Side-chain swaps in a nanobody against a bacterial class I SAM-dependent methyltransferase

Target, a class I SAM-dependent methyltransferase: MITAAEQRYKKQPQARFILSSVPYQVADFSAASGIFNVRMGRSDEEWWGYLKATLDSLDRTSRLGFAFNCLTSYSDADKMRDYLYYADPCLLFDHCKRFYSSNVALLHDYGLYEFTILVRKQ

Starting nanobody (each chain numbered sequentially): QVQLQESGGGLVQAGGSLRLSCAASAAIDSRFTVGWYRQAPGKERAAAAAANAAGQAYAADSVKGRFTISRDNAKNTVYLQMNSLKPEDTAVYYCAADSVRYPGEEYWGQGTQVTVSS

Backbone model:
């Protein structure tokens, strides 16, 4: 849940919470919630490209770090929806470690069909 | 708890338009993906269009370019604009609000009939 990321970043001097679009202004922290789930009819490969481009933008515009959530590939199959994107939490964690920071947390312990990744920049 | 009520269904000739409305009894906040599902006689219920709180929208291939979903959070209302209607669009249309990340949190309307004559 992005709420957990919000609690961790509340005390930062400048934090930004994103519900819709990729930011173009630079902030100390950014949190993106619910912007990766409806794939708008794109293939998983196209949506992965959008996800990576969006994370690159968050990395460029977030001085101290960023967080985001995705629906999880560990969701119950009978509850999945065809128009939604269900990400592999381990694949995304690995991507974030390789391209953005050594300081990455994966939160998948709060009982929802989602996970949260927090990237802290040194 | 959210109650959903559809309106705007009816009989229309092929090529015509209808706008469906779905009124919610309480605010549909950012947890919810809203959608219009349809069930034709003898078929499974399927998503026709859906949108998340970020405004990212899905439309099934069969209705892409013809159906547009929108939401007005100030009025707690979801709309489906249906243009260039075809007889195969005949179905009961259901409004739904689904917290897709939260197990078991979904709300459905009772449905409204749309009939497209040739």
């Amino acid at each position: 849940m992005i709420t957990a990321a919000e609690q961790r970043y509340k005390k930062q001097p400048q934090a930004r919470f994103i519900l819709s679009s990729v930011p173009y202004q630079v902030a100390d922290f950014s949190a993106a919630s619910g912007i990766f789930n409806v794939r708008m009819g794109r293939s998983d490969e196209e949506w992965w490209g959008y996800l990576k481009a969006t994370l690159d933008s968050l990395d460029r515009t977030s001085r101290l770090g960023f967080a985001f959530n995705c629906l999880t590939s560990y969701s119950d199959a009978d509850k999945m929806r065809d128009y939604l994107y269900y990400a592999d939490p381990c694949l995304l964690f690995d991507h974030c470690k390789r391209f953005y920071s050594s300081n990455v947390a994966l939160l998948h312990d709060y009982g929802l069909y989602e996970f949260t990744i927090l990237v802290r920049k040194q | 708890q959210v109650q959903l009520q559809e309106s705007g269904g009816g009989l229309v000739q092929a090529g015509g338009s209808l706008r469906l409305s779905c009124a919610a009894s309480a605010a549909i906040d950012s947890r919810f993906t809203v959608g219009w599902y349809r069930q034709a006689p003898g078929k499974e219920r399927a998503a026709a269009a859906a949108a998340n709180a970020a405004g990212q929208a899905y439309a099934a291939d069969s209705v892409k370019g013809r159906f547009t979903i929108s939401r007005d959070n100030a009025k707690n209302t979801v709309y489906l604009q249906m243009n260039s209607l075809k007889p195969e669009d005949t179905a009961v249309y259901y409004c739904a609000a689904d917290s897709v990340r939260y197990p078991g949190e979904e709300y459905w309307g009772q449905g409204t009939q749309v009939t497209v004559s040739s």

All structures were computed, and the effect of every swap was inferred from those predictions rather than measured.

Trial 1. A54Q+Q56W+P103F was predicted to weaken binding greatly relative to the starting design. In CDR2, Ala54 had rested on target Ser20, while Gln56 had hydrogen-bonded to the target's Ile35 backbone and Tyr50. In CDR3, Pro103 had lain against target Leu112 and Tyr113. Larger side chains may have crowded these sites, but the variant could not be placed reliably and no single swap could be blamed.

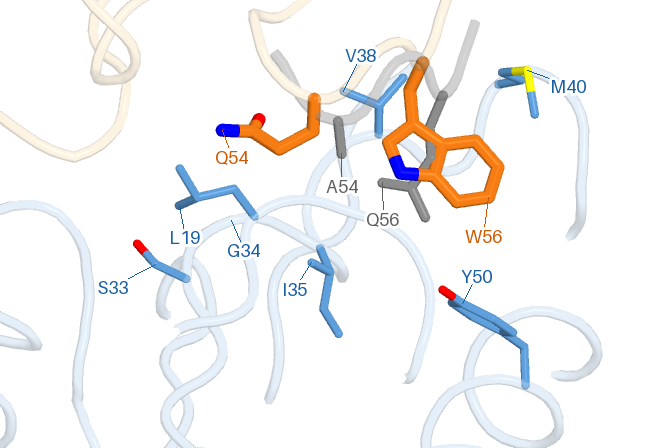
Q56W and A54Q near target Gly34, Ile35 and Tyr50, with old side chains gray, new ones orange and target residues blue. Only one of the repeated predictions is pictured each time, with dashes for its possible hydrogen bonds; only those that persist from model to model count as bonds in the text.

Trial 2. A57L scored far below the starting design. Ala57, in CDR2, had only grazed target Val38 and Met40, and the leucine variant had no dependable pose. Although these neighbors were hydrophobic, the position may have lacked room for a branched side chain.

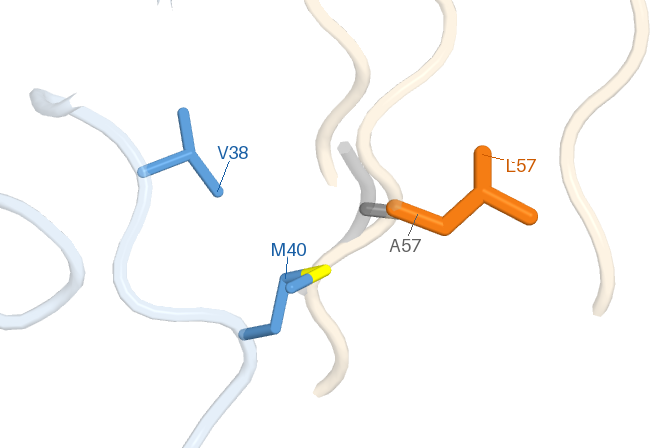
A57L, laid onto the earlier design's pose, beside target Val38 and Met40.

Trial 3. With A53E+Y58I+V100I+P103W, predicted affinity rose, and this design became the current lead. The nanobody shifted on the target. In CDR2, Glu53 reached target Gly34, and Ile58 settled on target Val38 and Met40, whereas Tyr58 had met Gly41 and Tyr83. In CDR3, Ile100 stayed on target Leu71 and Leu84, and Trp103 lay against target Lys79 and Tyr113. Target Tyr83 lost its packing with binder Thr33 and Ala50 but gained it with framework Tyr37. Better hydrophobic fit plausibly contributed, though the swaps could not be credited separately.

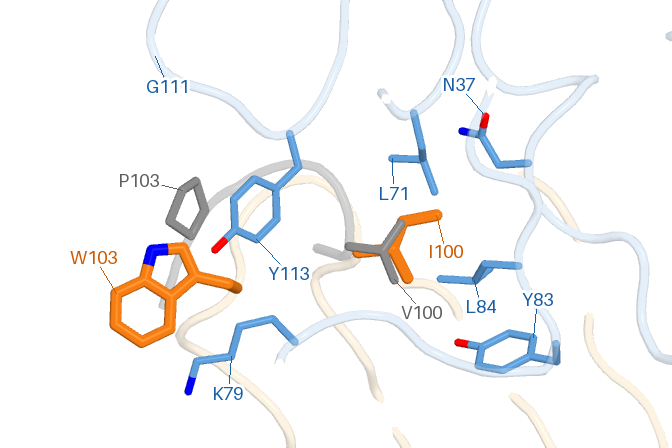
V100I and P103W with target Leu71, Lys79, Leu84 and Tyr113.

Trial 4. T33I+A50V+A59M was expected to help and was carried forward as the current lead. In CDR2, Val50 packed on target Val38, Met40 and Tyr83, apparently filling space that alanine had left open. Met59 made a backbone hydrogen bond to target Arg42, an interaction that did not itself require a methionine side chain. Ile33, in CDR1, only brushed target Val38 and Tyr83, as threonine had. Elsewhere, binder Glu53 gained a hydrogen bond to target Asn37.

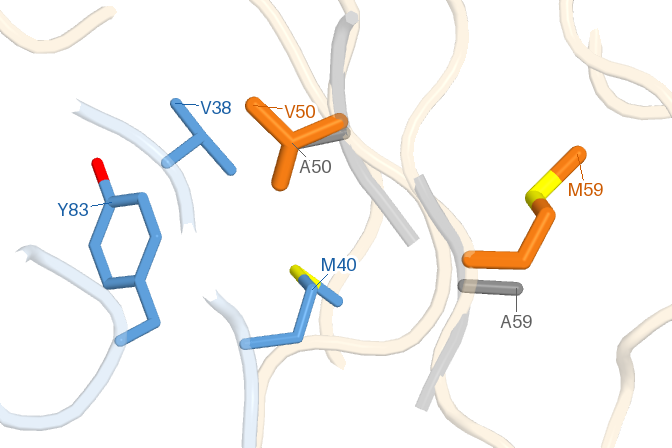
A50V and A59M near target Val38, Met40 and Tyr83.

Trial 5. Predicted affinity fell sharply with I33Y+E53Q+I100W+W103Y. Trp100 extended its reach to target Val38 and Tyr83, Tyr103 hydrogen-bonded to the target's Gly111 backbone, and Gln53 kept the bond to target Asn37. However, Tyr33 found no stable partner, and binder Met59 lost its bond to target Arg42. The new aromatic bulk may have disturbed the overall fit despite the local gains.

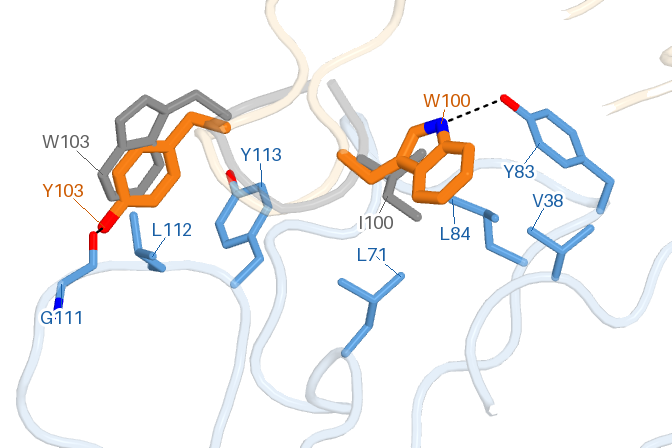
I100W and W103Y among target Val38, Leu71, Tyr83, Gly111 and Tyr113.

Trial 6. V50A+E53A+M59A+W103P scored far below the current lead. Restoring these starting residues removed Val50 from the hydrophobic patch, Glu53 from target Asn37 and Trp103 from target Tyr113, along with the Met59 side chain. No reliable pose remained, suggesting that the group mattered without showing which member mattered most.

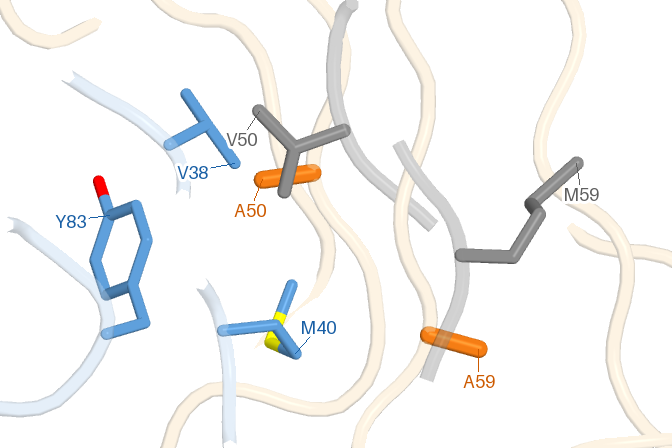
V50A and M59A near target Val38, Met40 and Tyr83.

Trial 7. R101T was predicted to weaken binding. In CDR3, Thr101 preserved the backbone hydrogen bond to target Tyr113 and still touched target Glu114. It lost arginine's salt bridge to that glutamate and its packing on target Leu71. A long, positive side chain therefore seemed to supply something that the backbone pairing alone could not.

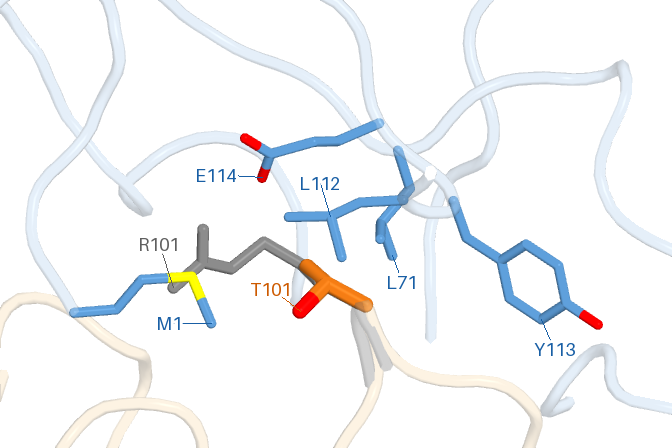
R101T beside target Leu71, Tyr113 and Glu114.

Trial 8. I33T was expected to hurt. Both residues made only glancing contact with target Val38 and Tyr83, so direct contacts explained little. Binder Arg101 came away from target Leu71, and binder Gly104 lost its backbone bond to target Arg81. Isoleucine may have suited the nonpolar surroundings or supported CDR3; either way, this reversal showed that it contributed to the current lead.

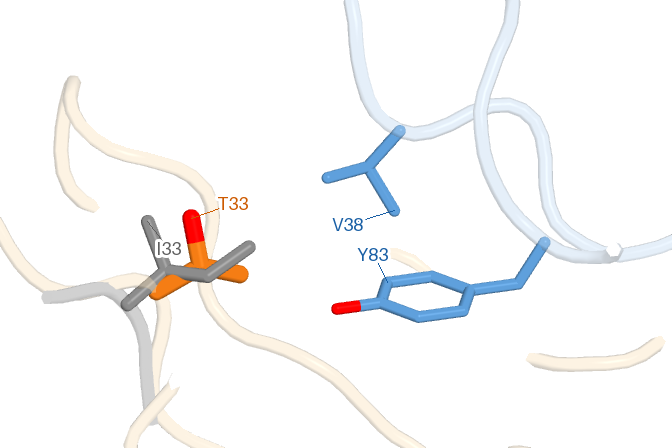
I33T next to target Val38 and Tyr83.

Trial 9. N52D lowered predicted affinity. Asp52, in CDR2, packed on target Val38 just as asparagine had, leaving the contacts uninformative. One possible explanation was the cost of placing a negative charge against a hydrophobic side chain, right beside the binder's own Glu53.

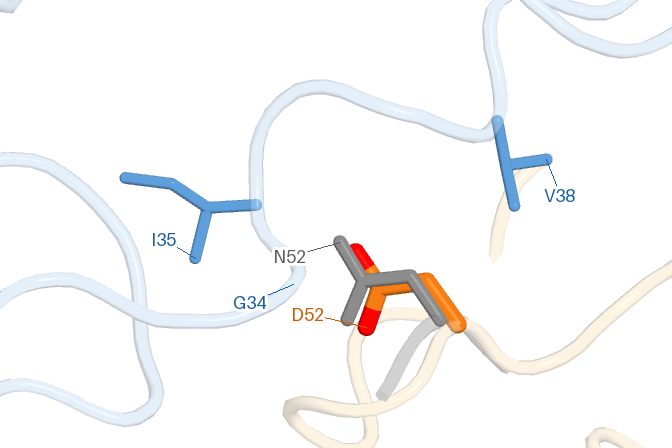
N52D near target Gly34, Ile35 and Val38.

Trial 10. Y102P scored below the current lead. Pro102, in CDR3, retained tyrosine's contact with target Leu112, added packing on Tyr113 and made a backbone hydrogen bond to target Lys79. Meanwhile, binder Val50 left target Met40 and Tyr83, and binder Ile100 left target Asn37. Proline's constrained backbone may have reshaped the loop at the expense of packing elsewhere.

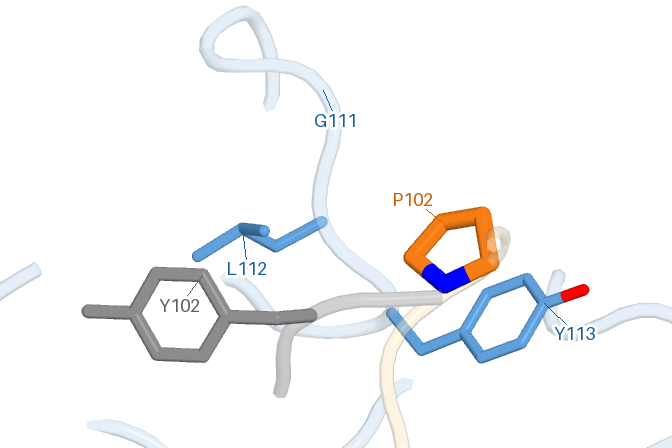
Y102P, with the old binder laid onto the new pose, beside target Gly111, Leu112 and Tyr113.

Trial 11. N52V+D98G+I100P was expected to hurt badly. Asn52 had touched target Val38, Asp98 in CDR3 had engaged target Arg81 and Tyr83, and Ile100 had covered target Asn37, Leu71 and Leu84. The variant's placement was too uncertain to assign new contacts. Putting flexible glycine and rigid proline so close together could have distorted CDR3, although the swaps were not separated.

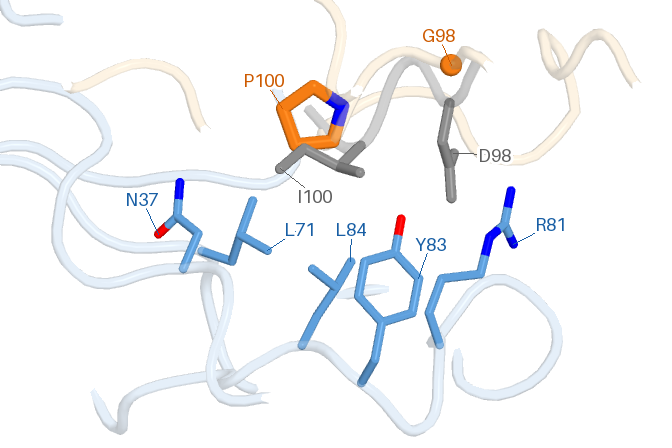
I100P and D98G, laid onto the earlier design's pose, near target Leu71, Arg81, Tyr83 and Leu84.

Trial 12. E53P+A54S+Q56R+Y102D brought a large fall in predicted affinity. Pro53 gave up the hydrogen bond to target Asn37, and Asp102 scarcely reached target Leu112, a poor partner for a carboxylate. Ser54 stayed on target Leu19, while Arg56 traded packing on target Ser20 for a faint contact with Ser21. Binder Val50 and Asn52 also lost packing, so the damage appeared to spread beyond the swapped positions.

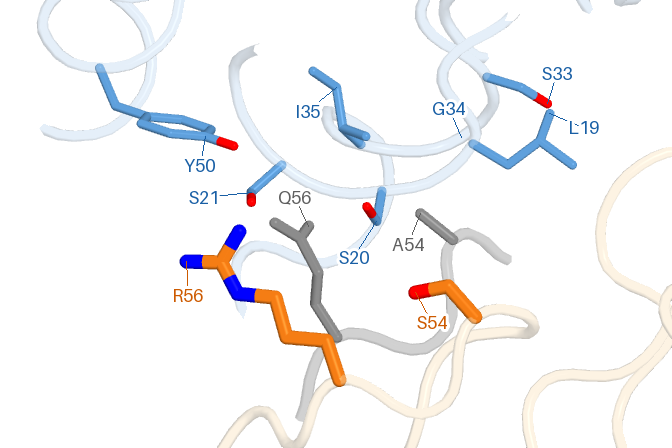
A54S and Q56R near target Leu19, Ser20 and Ser21.

Trial 13. I100T left predicted affinity about level, and the current lead was retained. Thr100 still packed on target Leu71 and Leu84, though no longer on Asn37. Binder Ile33 gained packing on target Val38 and Leu84, while binder Val50 lost target Tyr83. A smaller beta-branched residue apparently sufficed, perhaps because Ile33 compensated.

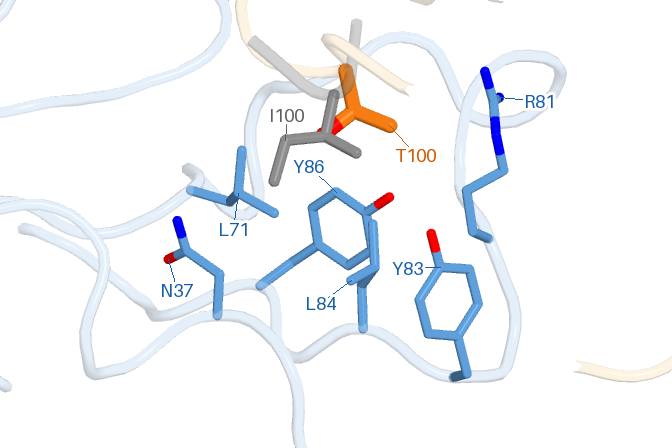
I100T beside target Asn37, Leu71 and Leu84.

Trial 14. Q56T scored about the same as the current lead and was not carried forward. Gln56 had by then rested on target Ser20, without the hydrogen bonds it made in the starting design. Thr56 had no consistent target contact, suggesting that this glutamine added little in the shifted pose.

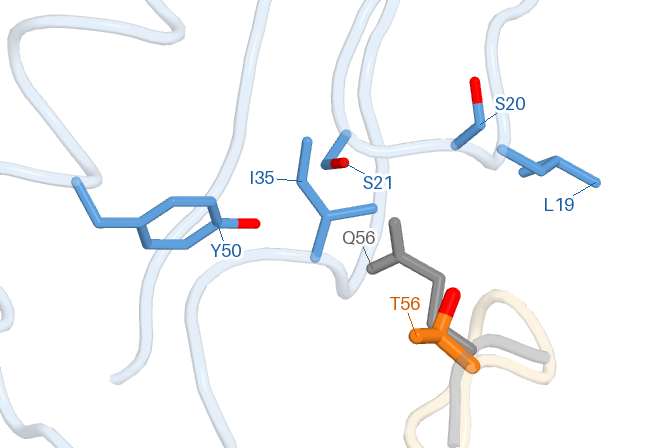
Q56T near target Leu19, Ser20 and Ser21.

Trial 15. D98I was predicted to strengthen binding and became the current lead. Asp98 had formed a salt bridge with target Arg81 and a hydrogen bond with target Tyr83, whereas Ile98 merely skimmed Tyr83. Binder Ile33 gained packing on target Val38, but binder Val50, Arg101 and Gly104 lost contacts. These changes did not readily explain the gain. Possibly the aspartate's interactions had not repaid the cost of partly burying its charge.

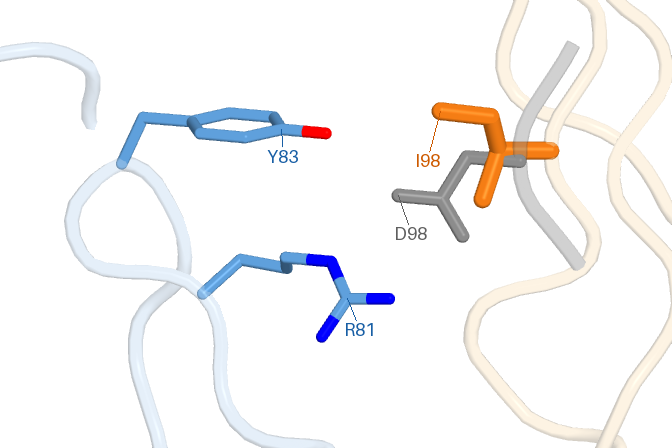
D98I beside target Arg81 and Tyr83.

Trial 16. M59Y+R101W+Y102D scored below the current lead. Tyr59 lost the backbone bond to target Arg42 and only grazed target Met40. Trp101 kept the backbone pairing with target Tyr113 and packed on Leu112 and Glu114, but could not form the salt bridge. Asp102 again made little contact with target Leu112. The result was consistent with a preference for arginine at 101, though any of the swaps could have contributed.

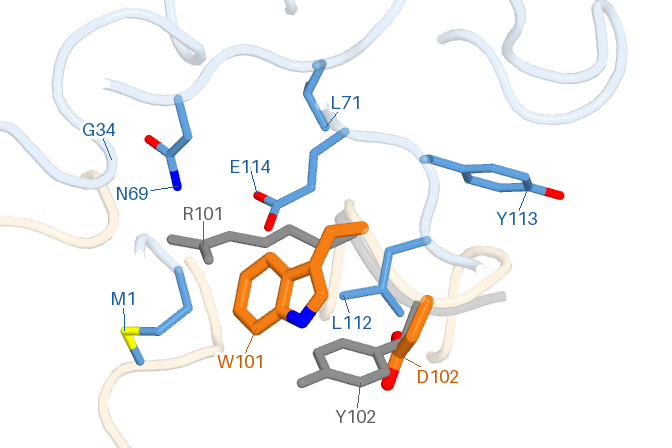
R101W and Y102D near target Leu112, Tyr113 and Glu114.

Trial 17. V50W was predicted to weaken binding severely. Valine had packed on target Val38 and Met40; tryptophan kept Met40 and reached Tyr83 but lost Val38. Framework Ala47 also lost contact with target Tyr83. The indole ring was probably too large for this site, displacing neighboring packing.

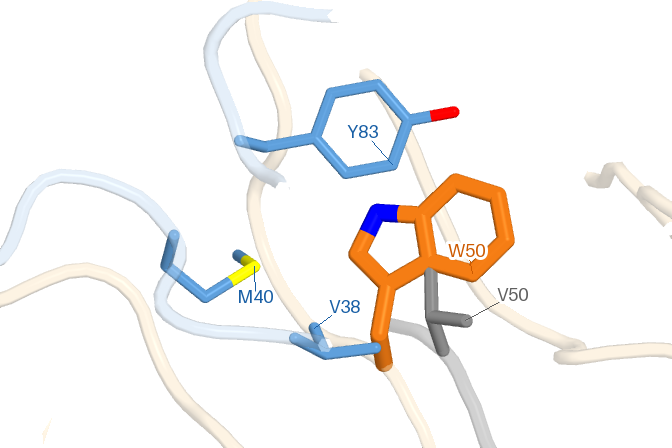
V50W among target Val38, Met40 and Tyr83.

The best design overall came from trial 15. It carried T33I+A50V+A53E+Y58I+A59M+D98I+V100I+P103W, had a confidently modelled interface and scored far above the starting nanobody.

Final nanobody: QVQLQESGGGLVQAGGSLRLSCAASAAIDSRFIVGWYRQAPGKERAAAAVANEAGQAIMADSVKGRFTISRDNAKNTVYLQMNSLKPEDTAVYYCAAISIRYWGEEYWGQGTQVTVSS

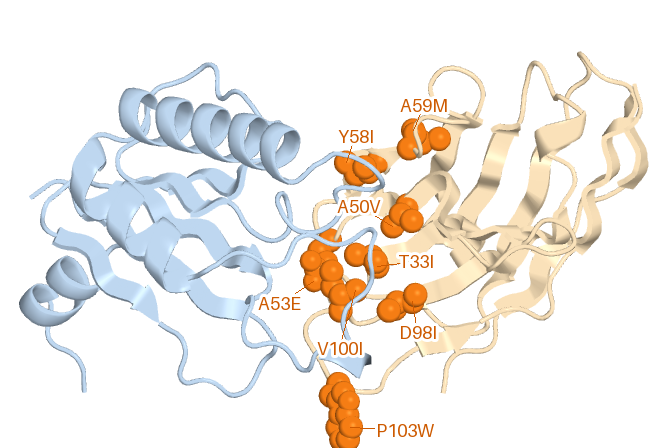
The whole final complex, with the target pale blue, the binder pale orange and side chains that differ from the start as orange spheres.

The predictions favored moderately sized hydrophobic side chains over the target's Val38, Met40 and Tyr83. Binder Ile33, Val50 and Ile58 covered this patch with framework Tyr37 and Ala47, and neutral Asn52 was preferred to aspartate beside it. At the edges, binder Glu53 hydrogen-bonded to target Asn37, while target Arg42 met the binder's Met59 backbone and Asp61. Those individual contributions were not isolated.

In CDR3, the predictions favored isoleucine or threonine at 100 against target Leu71 and Leu84, and arginine at 101 for its salt bridge to target Glu114 alongside backbone pairing with Tyr113. Binder Tyr102 and Trp103 supplied aromatic packing on target Leu112 and Tyr113. Isoleucine was preferred to aspartate at 98, with binder Glu106 still pairing with target Arg81.

The swaps to avoid, on these predictions, were extra bulk at binder positions 50 and 57, threonine at 33 or 101, aspartate at 52 and proline at 102. Aspartate at 102 and large aromatics at 33 and 100 were also suspect, but appeared only in combinations. Overall, a close fit across the hydrophobic patch seemed to matter more than adding contacts at any one position.